# Mutating a minibinder against a Devosiaceae NlpC/P60 protein

The target is an NlpC/P60 domain-containing protein from Devosiaceae.

Target sequence: MTRTEIVNAHIGTPYSLGGKKAGTVDCYGSARFLQRELFGRAMPDFAMPGTAGRSAIAAAISVHPERLQWREVDAPTDGALVTMARNVCGYHIGTWLEEDGGVIVHAIEDCGVVADTLPTLEAIGWRRFRFHLPI

Starting binder: MAEFLLLRIYRPYFPKNPGERVNVVARFRDKSGRIFSVIVRNLPPRPKEDYTREVLEEAYRRYLQ

Predicted complex (target, then binder):
């Protein structure tokens, strides 16, 4: 399958927290899928209870000798993990794809997997976008 | 008249190769205020048009079930 076929087949995948329902993902699960399928990058599977959302994101990009190492980069780059935050409670992750000026493909609650732009995510309140590439 | 309100249509990740298809996601609010989404699969890519008709038809079909 081509990259665009993989991405478009992934769009519309239903959301569940921790990916607990078959055939669903959460924000971390979508990022893990795209990093593996598009870039051959392994990210930990946190399907165990109690590891979801923010904890999974933090654990995946932390320094760990047996995992892929990540570093923050200054600008959006194709295949980067994108972390973002909203006000008090929101932490979120997606994958930056360098097509048509760049989009973030991510899974959102009550919707599933979609492609968004930075201006759109900023307009709905997301802030502190950081981009991570493997070392 | 409308049982739901279209909030947003998410644009697909537009393919570069002929014959590739897209899935389109849209969000709605029902009359009770609950948010729901629909997906319409395997549509031809249309970079210059929206998918309003298709997502409304899918929402309507789901509502009538």
């Amino acid at each position: 399958m081509t990259r665009t076929e993989i991405v478009n087949a992934h769009i519309g995948t239903p959301y569940s927290l921790g990916g607990k329902k078959a055939g669903t993902v959460d924000c971390y699960g979508s990022a893990r899928f795209l990093q593996r399928e598009l870039f051959g990058r392994a990210m930990p599977d946190f399907a165990m209870p109690g590891t979801a959302g923010r904890s999974a994101i933090a654990a995946a990009i932390s320094v760990h000798p047996e995992r892929l190492q990540w570093r923050e980069v200054d600008a959006p780059t194709d295949g980067a993990l994108v972390t973002m935050a909203r006000n008090v409670c929101g932490y979120h992750i997606g994958t930056w794809l360098e097509e048509d000026g760049g989009v973030i493909v991510h899974a959102i609650e009550d919707c599933g997997v979609v492609a968004d732009t930075l201006p759109t995510l900023e307009a709905i309140g997301w802030r502190r976008f950081r981009f991570h590439l493997p070392i | 008249m409308a049982e739901f309100l279209l909030l947003r249509i998410y644009r697909p990740y537009f393919p570069k190769n002929p014959g590739e298809r897209v899935n389109v996601v849209a969000r709605f609010r029902d009359k009770s205020g609950r948010i729901f989404s629909v997906i319409v699969r395997n549509l031809p890519p249309r970079p210059k048009e929206d998918y309003t008709r298709e997502v409304l038809e899918e929402a309507y079909r789901r509502y009538l079930q």

All structures and binding effects described here are computed, and none has been measured.

## Trial 1: Y13L and F14K

Both mutations fall in one binder loop. Y13 packs against the target's T4, V7, L97, E99 and V103, and hydrogen-bonds to E99 and, through backbone, to N8. F14 only grazes the target's T4 and D100.

The pair is predicted to improve binding greatly and becomes the baseline. L13 keeps most of the packing and the N8 bond, while K14 rests against the target's D100 and adds a backbone hydrogen bond to it. Smaller or more flexible side chains may seat the loop better, though either mutation could be responsible.

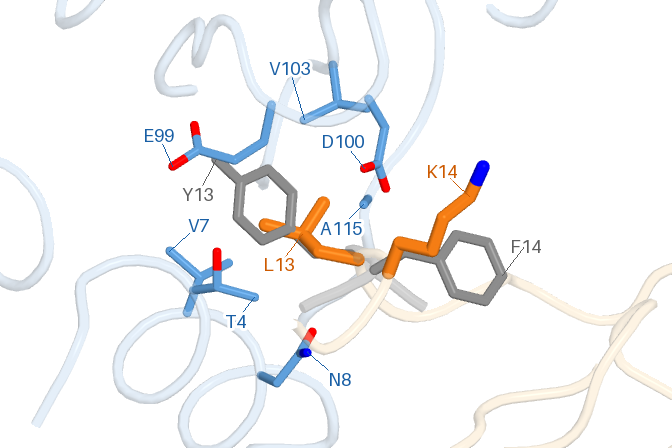
Y13L and F14K by the target's V7, N8, E99 and D100, with old side chains gray, new ones orange and target residues blue. Each close-up shows one of several predicted models, with close polar atoms joined by dashes; the discussion ignores those that don't recur across predictions.

## Trial 2: E20K and S37N

The binder's loop residue E20 hydrogen-bonds to the target's N8 and lies against the like-charged E5. S37, on the third strand, bonds to the target's D110 backbone and packs against C111.

This design ranks far lower and is dropped. The binder adopts a different pose, with neither new residue in steady contact. The lost hydrogen bonds may outweigh any relief of charge repulsion.

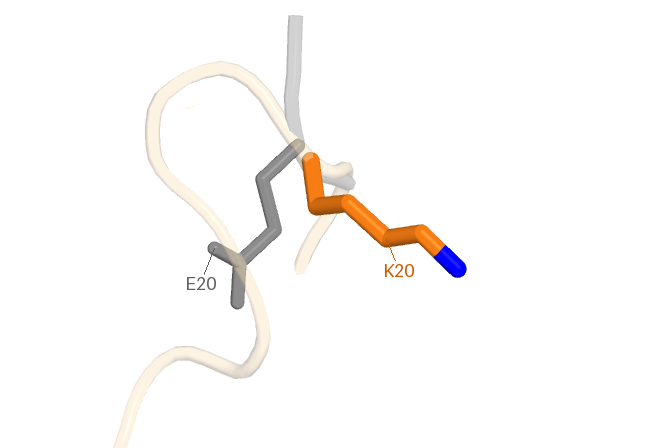
E20K, with the old binder overlaid on the new pose and no target residue near enough to draw.

## Trial 3: Y10R, P15Q and V22N

Y10, on the binder's first strand, covers the target's C111 and V114. The binder's P15 brushes the target's T4 and N8, and V22 brushes N8.

Predicted binding is impaired, so the baseline stays. The pose shifts and all three positions lose steady contact. Replacing a ring with a charge over a nonpolar patch is a plausible cause, though the other mutations may contribute.

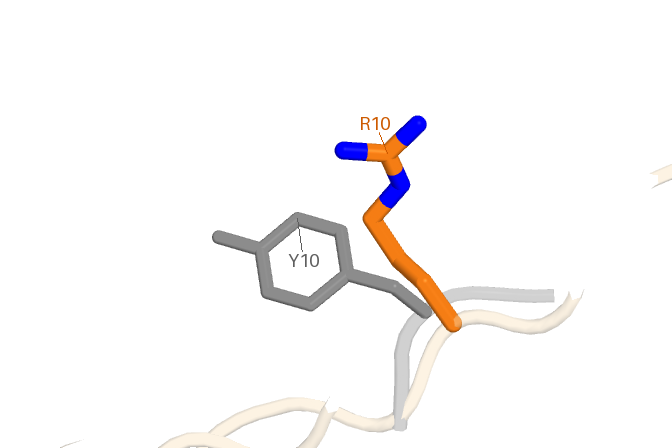
Y10R, with the old binder overlaid on the new pose and no target residue within drawing range.

## Trial 4: K14S and R27Q

The binder's K14 has its backbone bond and packing with the target's D100. R27, on the second strand, leans on the target's C111.

The ranking is essentially unchanged, and neither mutation is kept. S14 retains the backbone bond and adds another hydrogen bond to D100, while Q27 still reaches C111. Neither position seems to need a positive charge.

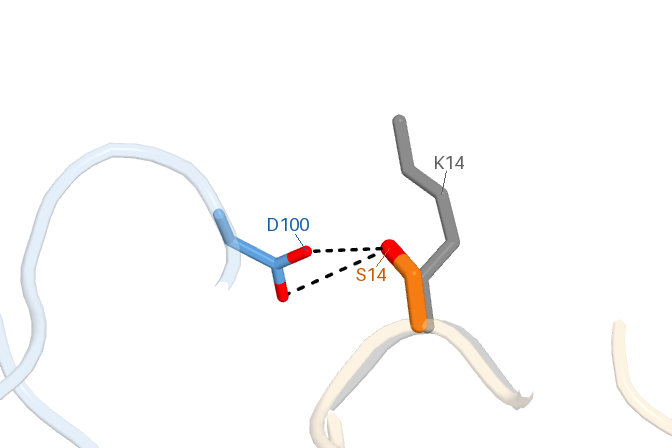
K14S beside the target's D100.

## Trial 5: R27A and I39T

The binder's R27 packs against the target's C111, and I39, on the third strand, against G12.

Together the mutations rank higher and give a new baseline. A27 hardly reaches C111, and T39 still meets G12. Elsewhere, the binder's V25 gains contact with C111 and its K16 forms a salt bridge with the target's E99. The smaller side chains may let the binder settle differently.

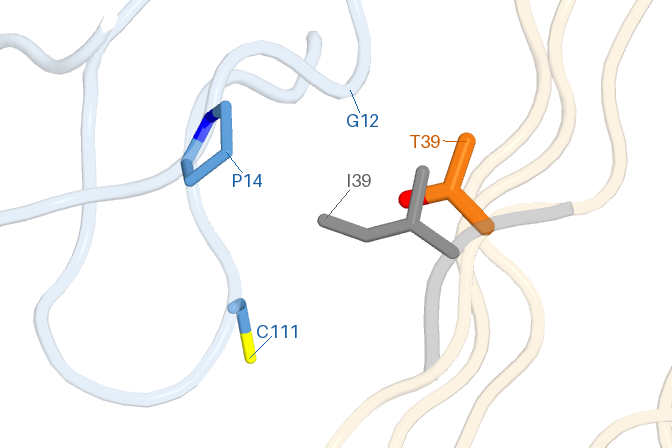
I39T near the target's G12, P14 and C111.

## Trial 6: R8Y and Y10S

On the binder's first strand, R8 lightly touches the target's D116 and T120, while Y10 lies across C111, V114 and D116.

The combination is predicted to impair binding severely and is set aside. Y8 only skims the target's I108, C111, D116 and I124. S10 keeps V114 and hydrogen-bonds to the A115 backbone, which probably cannot repay the loss of a broad ring.

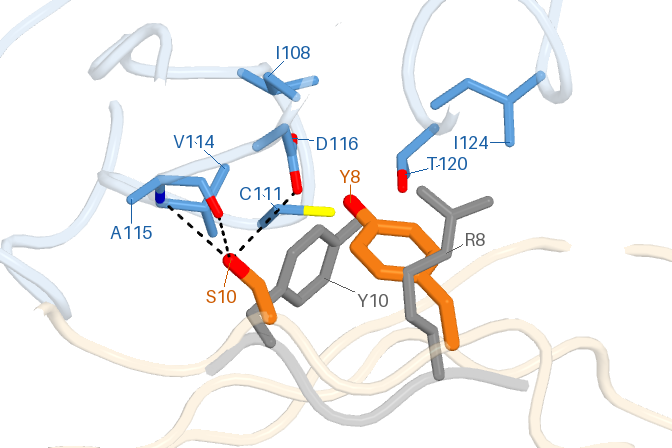
R8Y and Y10S near the target's C111, V114, A115 and D116.

## Trial 7: R8Y and D50E

The binder's R8 again starts in light contact with the target's D116 and T120. D50, in a binder loop, has no steady partner.

Predicted binding holds about level, and the baseline stands. Y8 grazes T120, and E50 makes no lasting contact. Tyrosine appears tolerable at position 8, which points to Y10S as the main problem in trial 6.

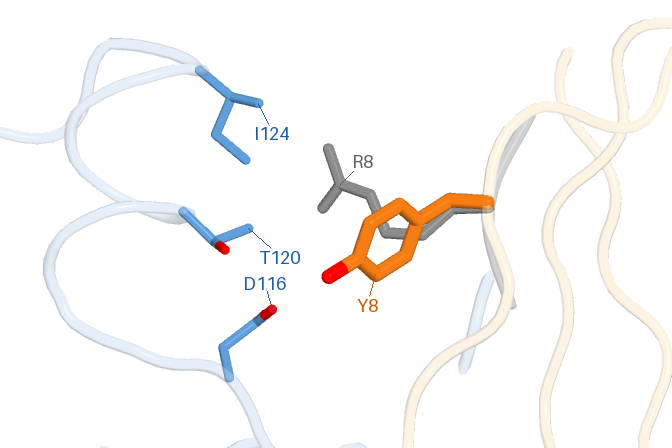
R8Y by the target's D116, T120 and I124.

## Trial 8: R8Y and A27R

Here R8Y is paired with a return to arginine at binder position 27. R8 skims the target's D116 and T120, and A27 skims C111.

The result ranks alongside the baseline and is not adopted. Y8 grazes T120, and R27 packs against C111 again. Since restoring arginine has no evident cost, I39T may have mattered more in trial 5, although it has not been tested alone.

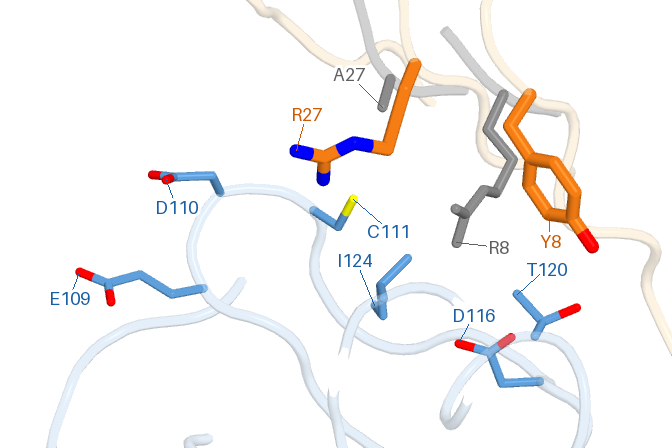
R8Y and A27R near the target's D110, C111, D116 and T120.

## Trial 9: Y10S and T52I

The binder's Y10 spans the target's C111, V114 and D116. T52, in the binder's helix, has no stable contact with the target.

This pair ranks lower and is discarded. S10 reaches only V114, and I52 stays off the interface, so the missing ring is the likelier cause.

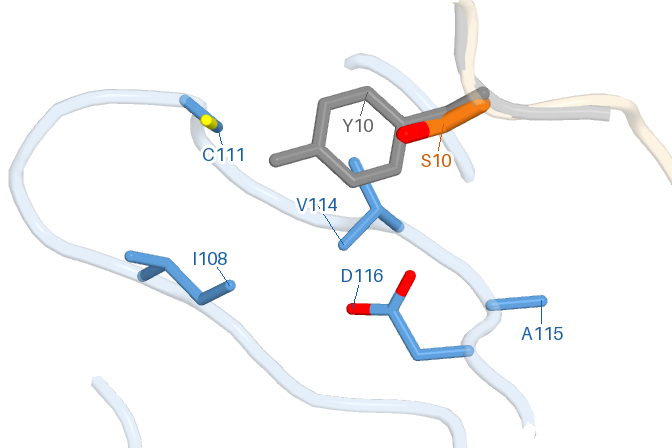
Y10S facing the target's C111, V114 and D116.

## Trial 10: R8Y, Y10S and F36L

Besides the binder's R8, lightly touching the target's D116 and T120, and Y10, covering C111, V114 and D116, this trial changes F36, a third-strand residue that brushes the target's D110.

The mutations are predicted to impair binding and are not carried forward. Y8 now packs against V114 and D116 and hydrogen-bonds to D116, while S10 holds only V114 and L36 loses contact. A ring at position 8 apparently cannot replace the one at 10.

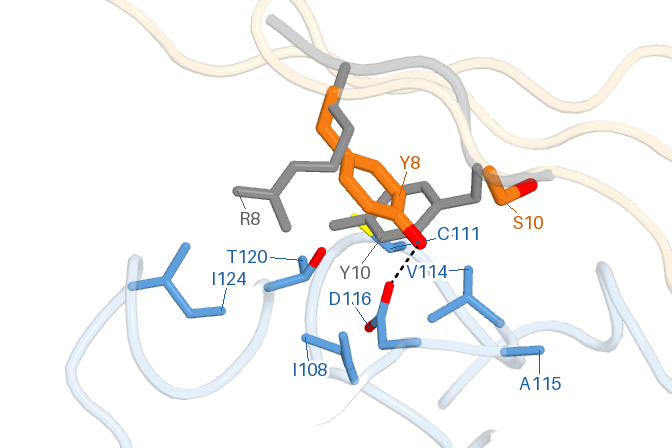
R8Y and Y10S around the target's V114, D116 and T120.

## Trial 11: Y10S and D50E

Serine again replaces the binder's Y10, which rests on the target's C111, V114 and D116. The binder's D50 has no steady contact.

The design falls far below the baseline, which is retained. S10 keeps only V114, and E50 gains nothing. The binder also loses L13's packing with the target's V103 and K16's salt bridge with E99. D50E seemed harmless in trial 7, so Y10S is the main suspect, though the contacts do not clearly explain why the penalty varies between trials.

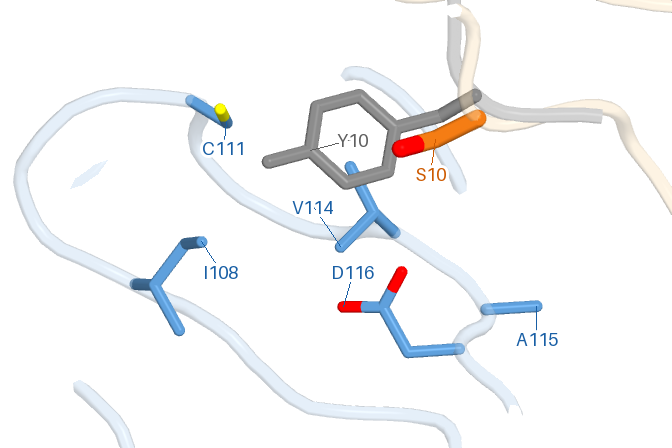
Y10S near the target's I108, C111, V114 and D116.

## Trial 12: L7T, K16E and P45Y

The binder's loop residue K16 forms a salt bridge with the target's E99. Neither L7, on the first strand, nor P45, in a loop, touches the target steadily.

The trio is predicted to improve binding and becomes the baseline. Despite the like charge of E99 nearby, E16 packs against the target's T2 and T4 and makes backbone hydrogen bonds with T4. The binder's E20 also gains a bond to T4, while L13 loses contact with it. This grip near the start of the target's helix may be worth more than the salt bridge, though T7 and Y45, still off the interface, could help indirectly.

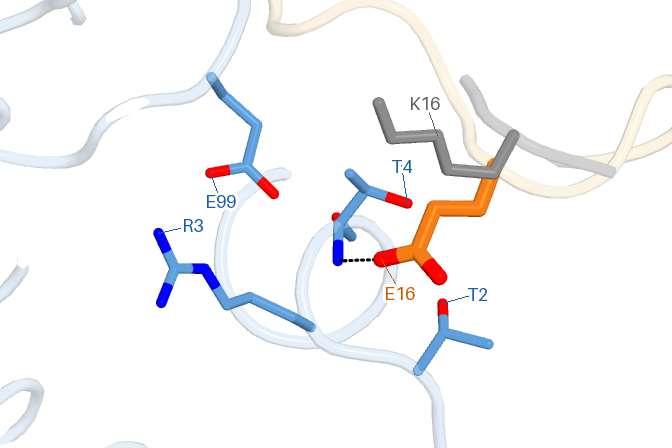
K16E among the target's T2, R3, T4 and E99.

## Trial 13: Y10V and P15S

The binder's Y10 now packs against the target's V114 and D116, and P15 grazes T4 and N8.

The pair ranks lower, leaving the baseline in place. V10 touches only V114. S15 keeps the light contacts, but neighboring E16 loses its T2 packing and T4 bonds. Valine may be too small, or the loop may miss proline's rigidity.

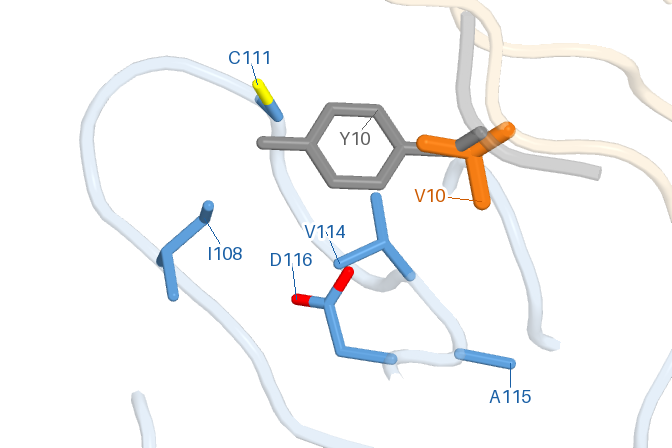
Y10V opposite the target's C111, V114 and D116.

## Trial 14: E16K and E20F

The binder's E16 holds the target's T2 and T4. E20 packs against T4 and E5 and hydrogen-bonds to T4, N8 and the E5 backbone.

Replacing both is predicted to impair binding, and the glutamates stay. K16 just brushes T4, and F20 keeps only packing with E5. As in trial 2, hydrogen bonds here seem to count for more than avoiding like charges.

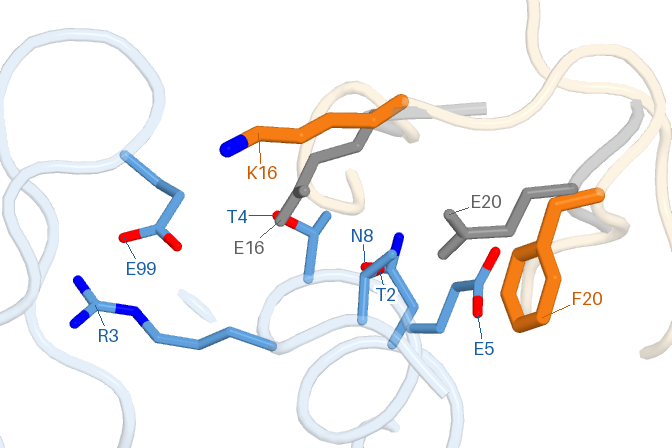
E16K and E20F by the target's T2, T4, E5 and N8.

## Trial 15: R8K, L13V and V22P

In this baseline, the binder's R8 forms a salt bridge with the target's D116 and packs against T120. L13 meets the target's V7 and E99, with a backbone bond to N8, which the binder's V22 grazes.

The variant ranks far lower and is dropped. K8 keeps the salt bridge but loses T120, V13 retains leucine's partners, and P22 packs against N8. The binder's E16 loses part of its hold on T2 and T4, and V25 loses C111. Proline may distort the second strand, or valine fit less snugly, but no single cause is isolated.

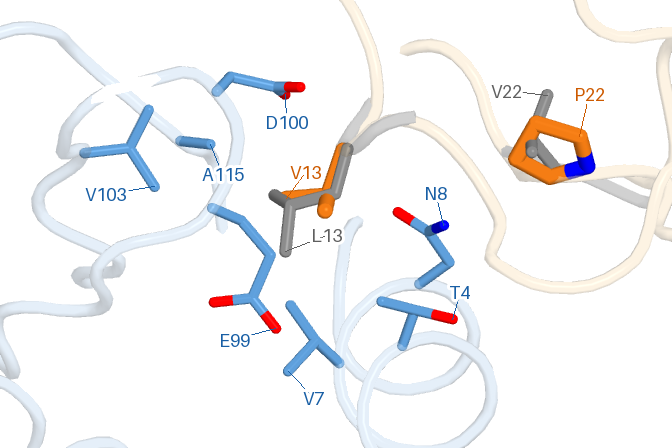
L13V and V22P near the target's V7, N8 and E99.

## Trial 16: Y10F and F36Y

The binder's Y10 rests on the target's V114 and D116, while F36 brushes D110.

Predicted binding is about the same, so the baseline remains. F10 packs against the target's I108, C111 and V114, and Y36 still only brushes D110. Position 10 seems to need the ring more than the hydroxyl.

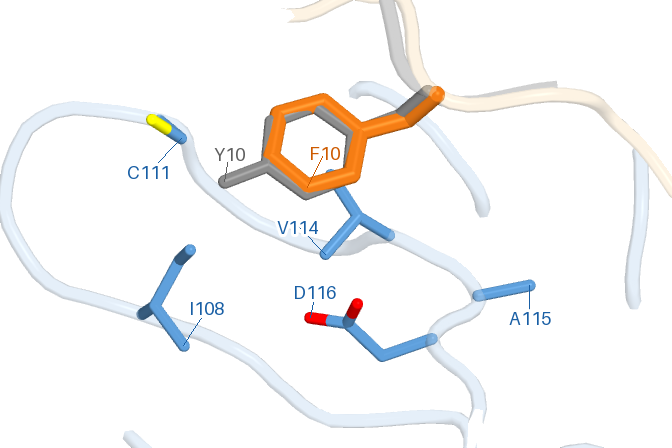
Y10F beside the target's I108, C111, V114 and D116.

## What this target wants from a binder

The best design comes from trial 12 and ranks far above the start, with a confidently predicted interface. It carries L7T, Y13L, F14K, K16E, R27A, I39T and P45Y.

Final binder: MAEFLLTRIYRPLKPENPGERVNVVAAFRDKSGRIFSVTVRNLPYRPKEDYTREVLEEAYRRYLQ

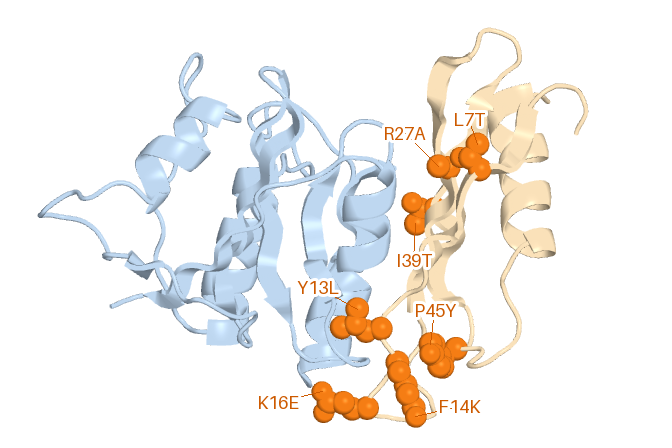
The final complex, with the target pale blue, the binder pale orange and side chains that differ from the start as orange spheres.

The predictions favor an aromatic ring at binder position 10, over the target's V114. Tyrosine and phenylalanine both serve, whereas every design with serine, valine or arginine there ranks lower.

In the binder's loop, they favor leucine at 13 against the target's V7 and E99, lysine or serine at 14 beside D100, and glutamates at 16 and 20 to hydrogen-bond around T4, E5 and N8. These preferences are inferred from combined mutations.

Binder positions 8 and 27 look more forgiving. In the final model, the binder's N23, S37 and R41 hydrogen-bond to the target's backbone and V25 packs against C111 and V114, though these are little tested or untested.

The predictions argue against removing the ring at 10, or trading away the loop's hydrogen bonds just to avoid like charges. Replacing P15 or V22 also calls for caution, as those changes appear only in lower-ranking designs.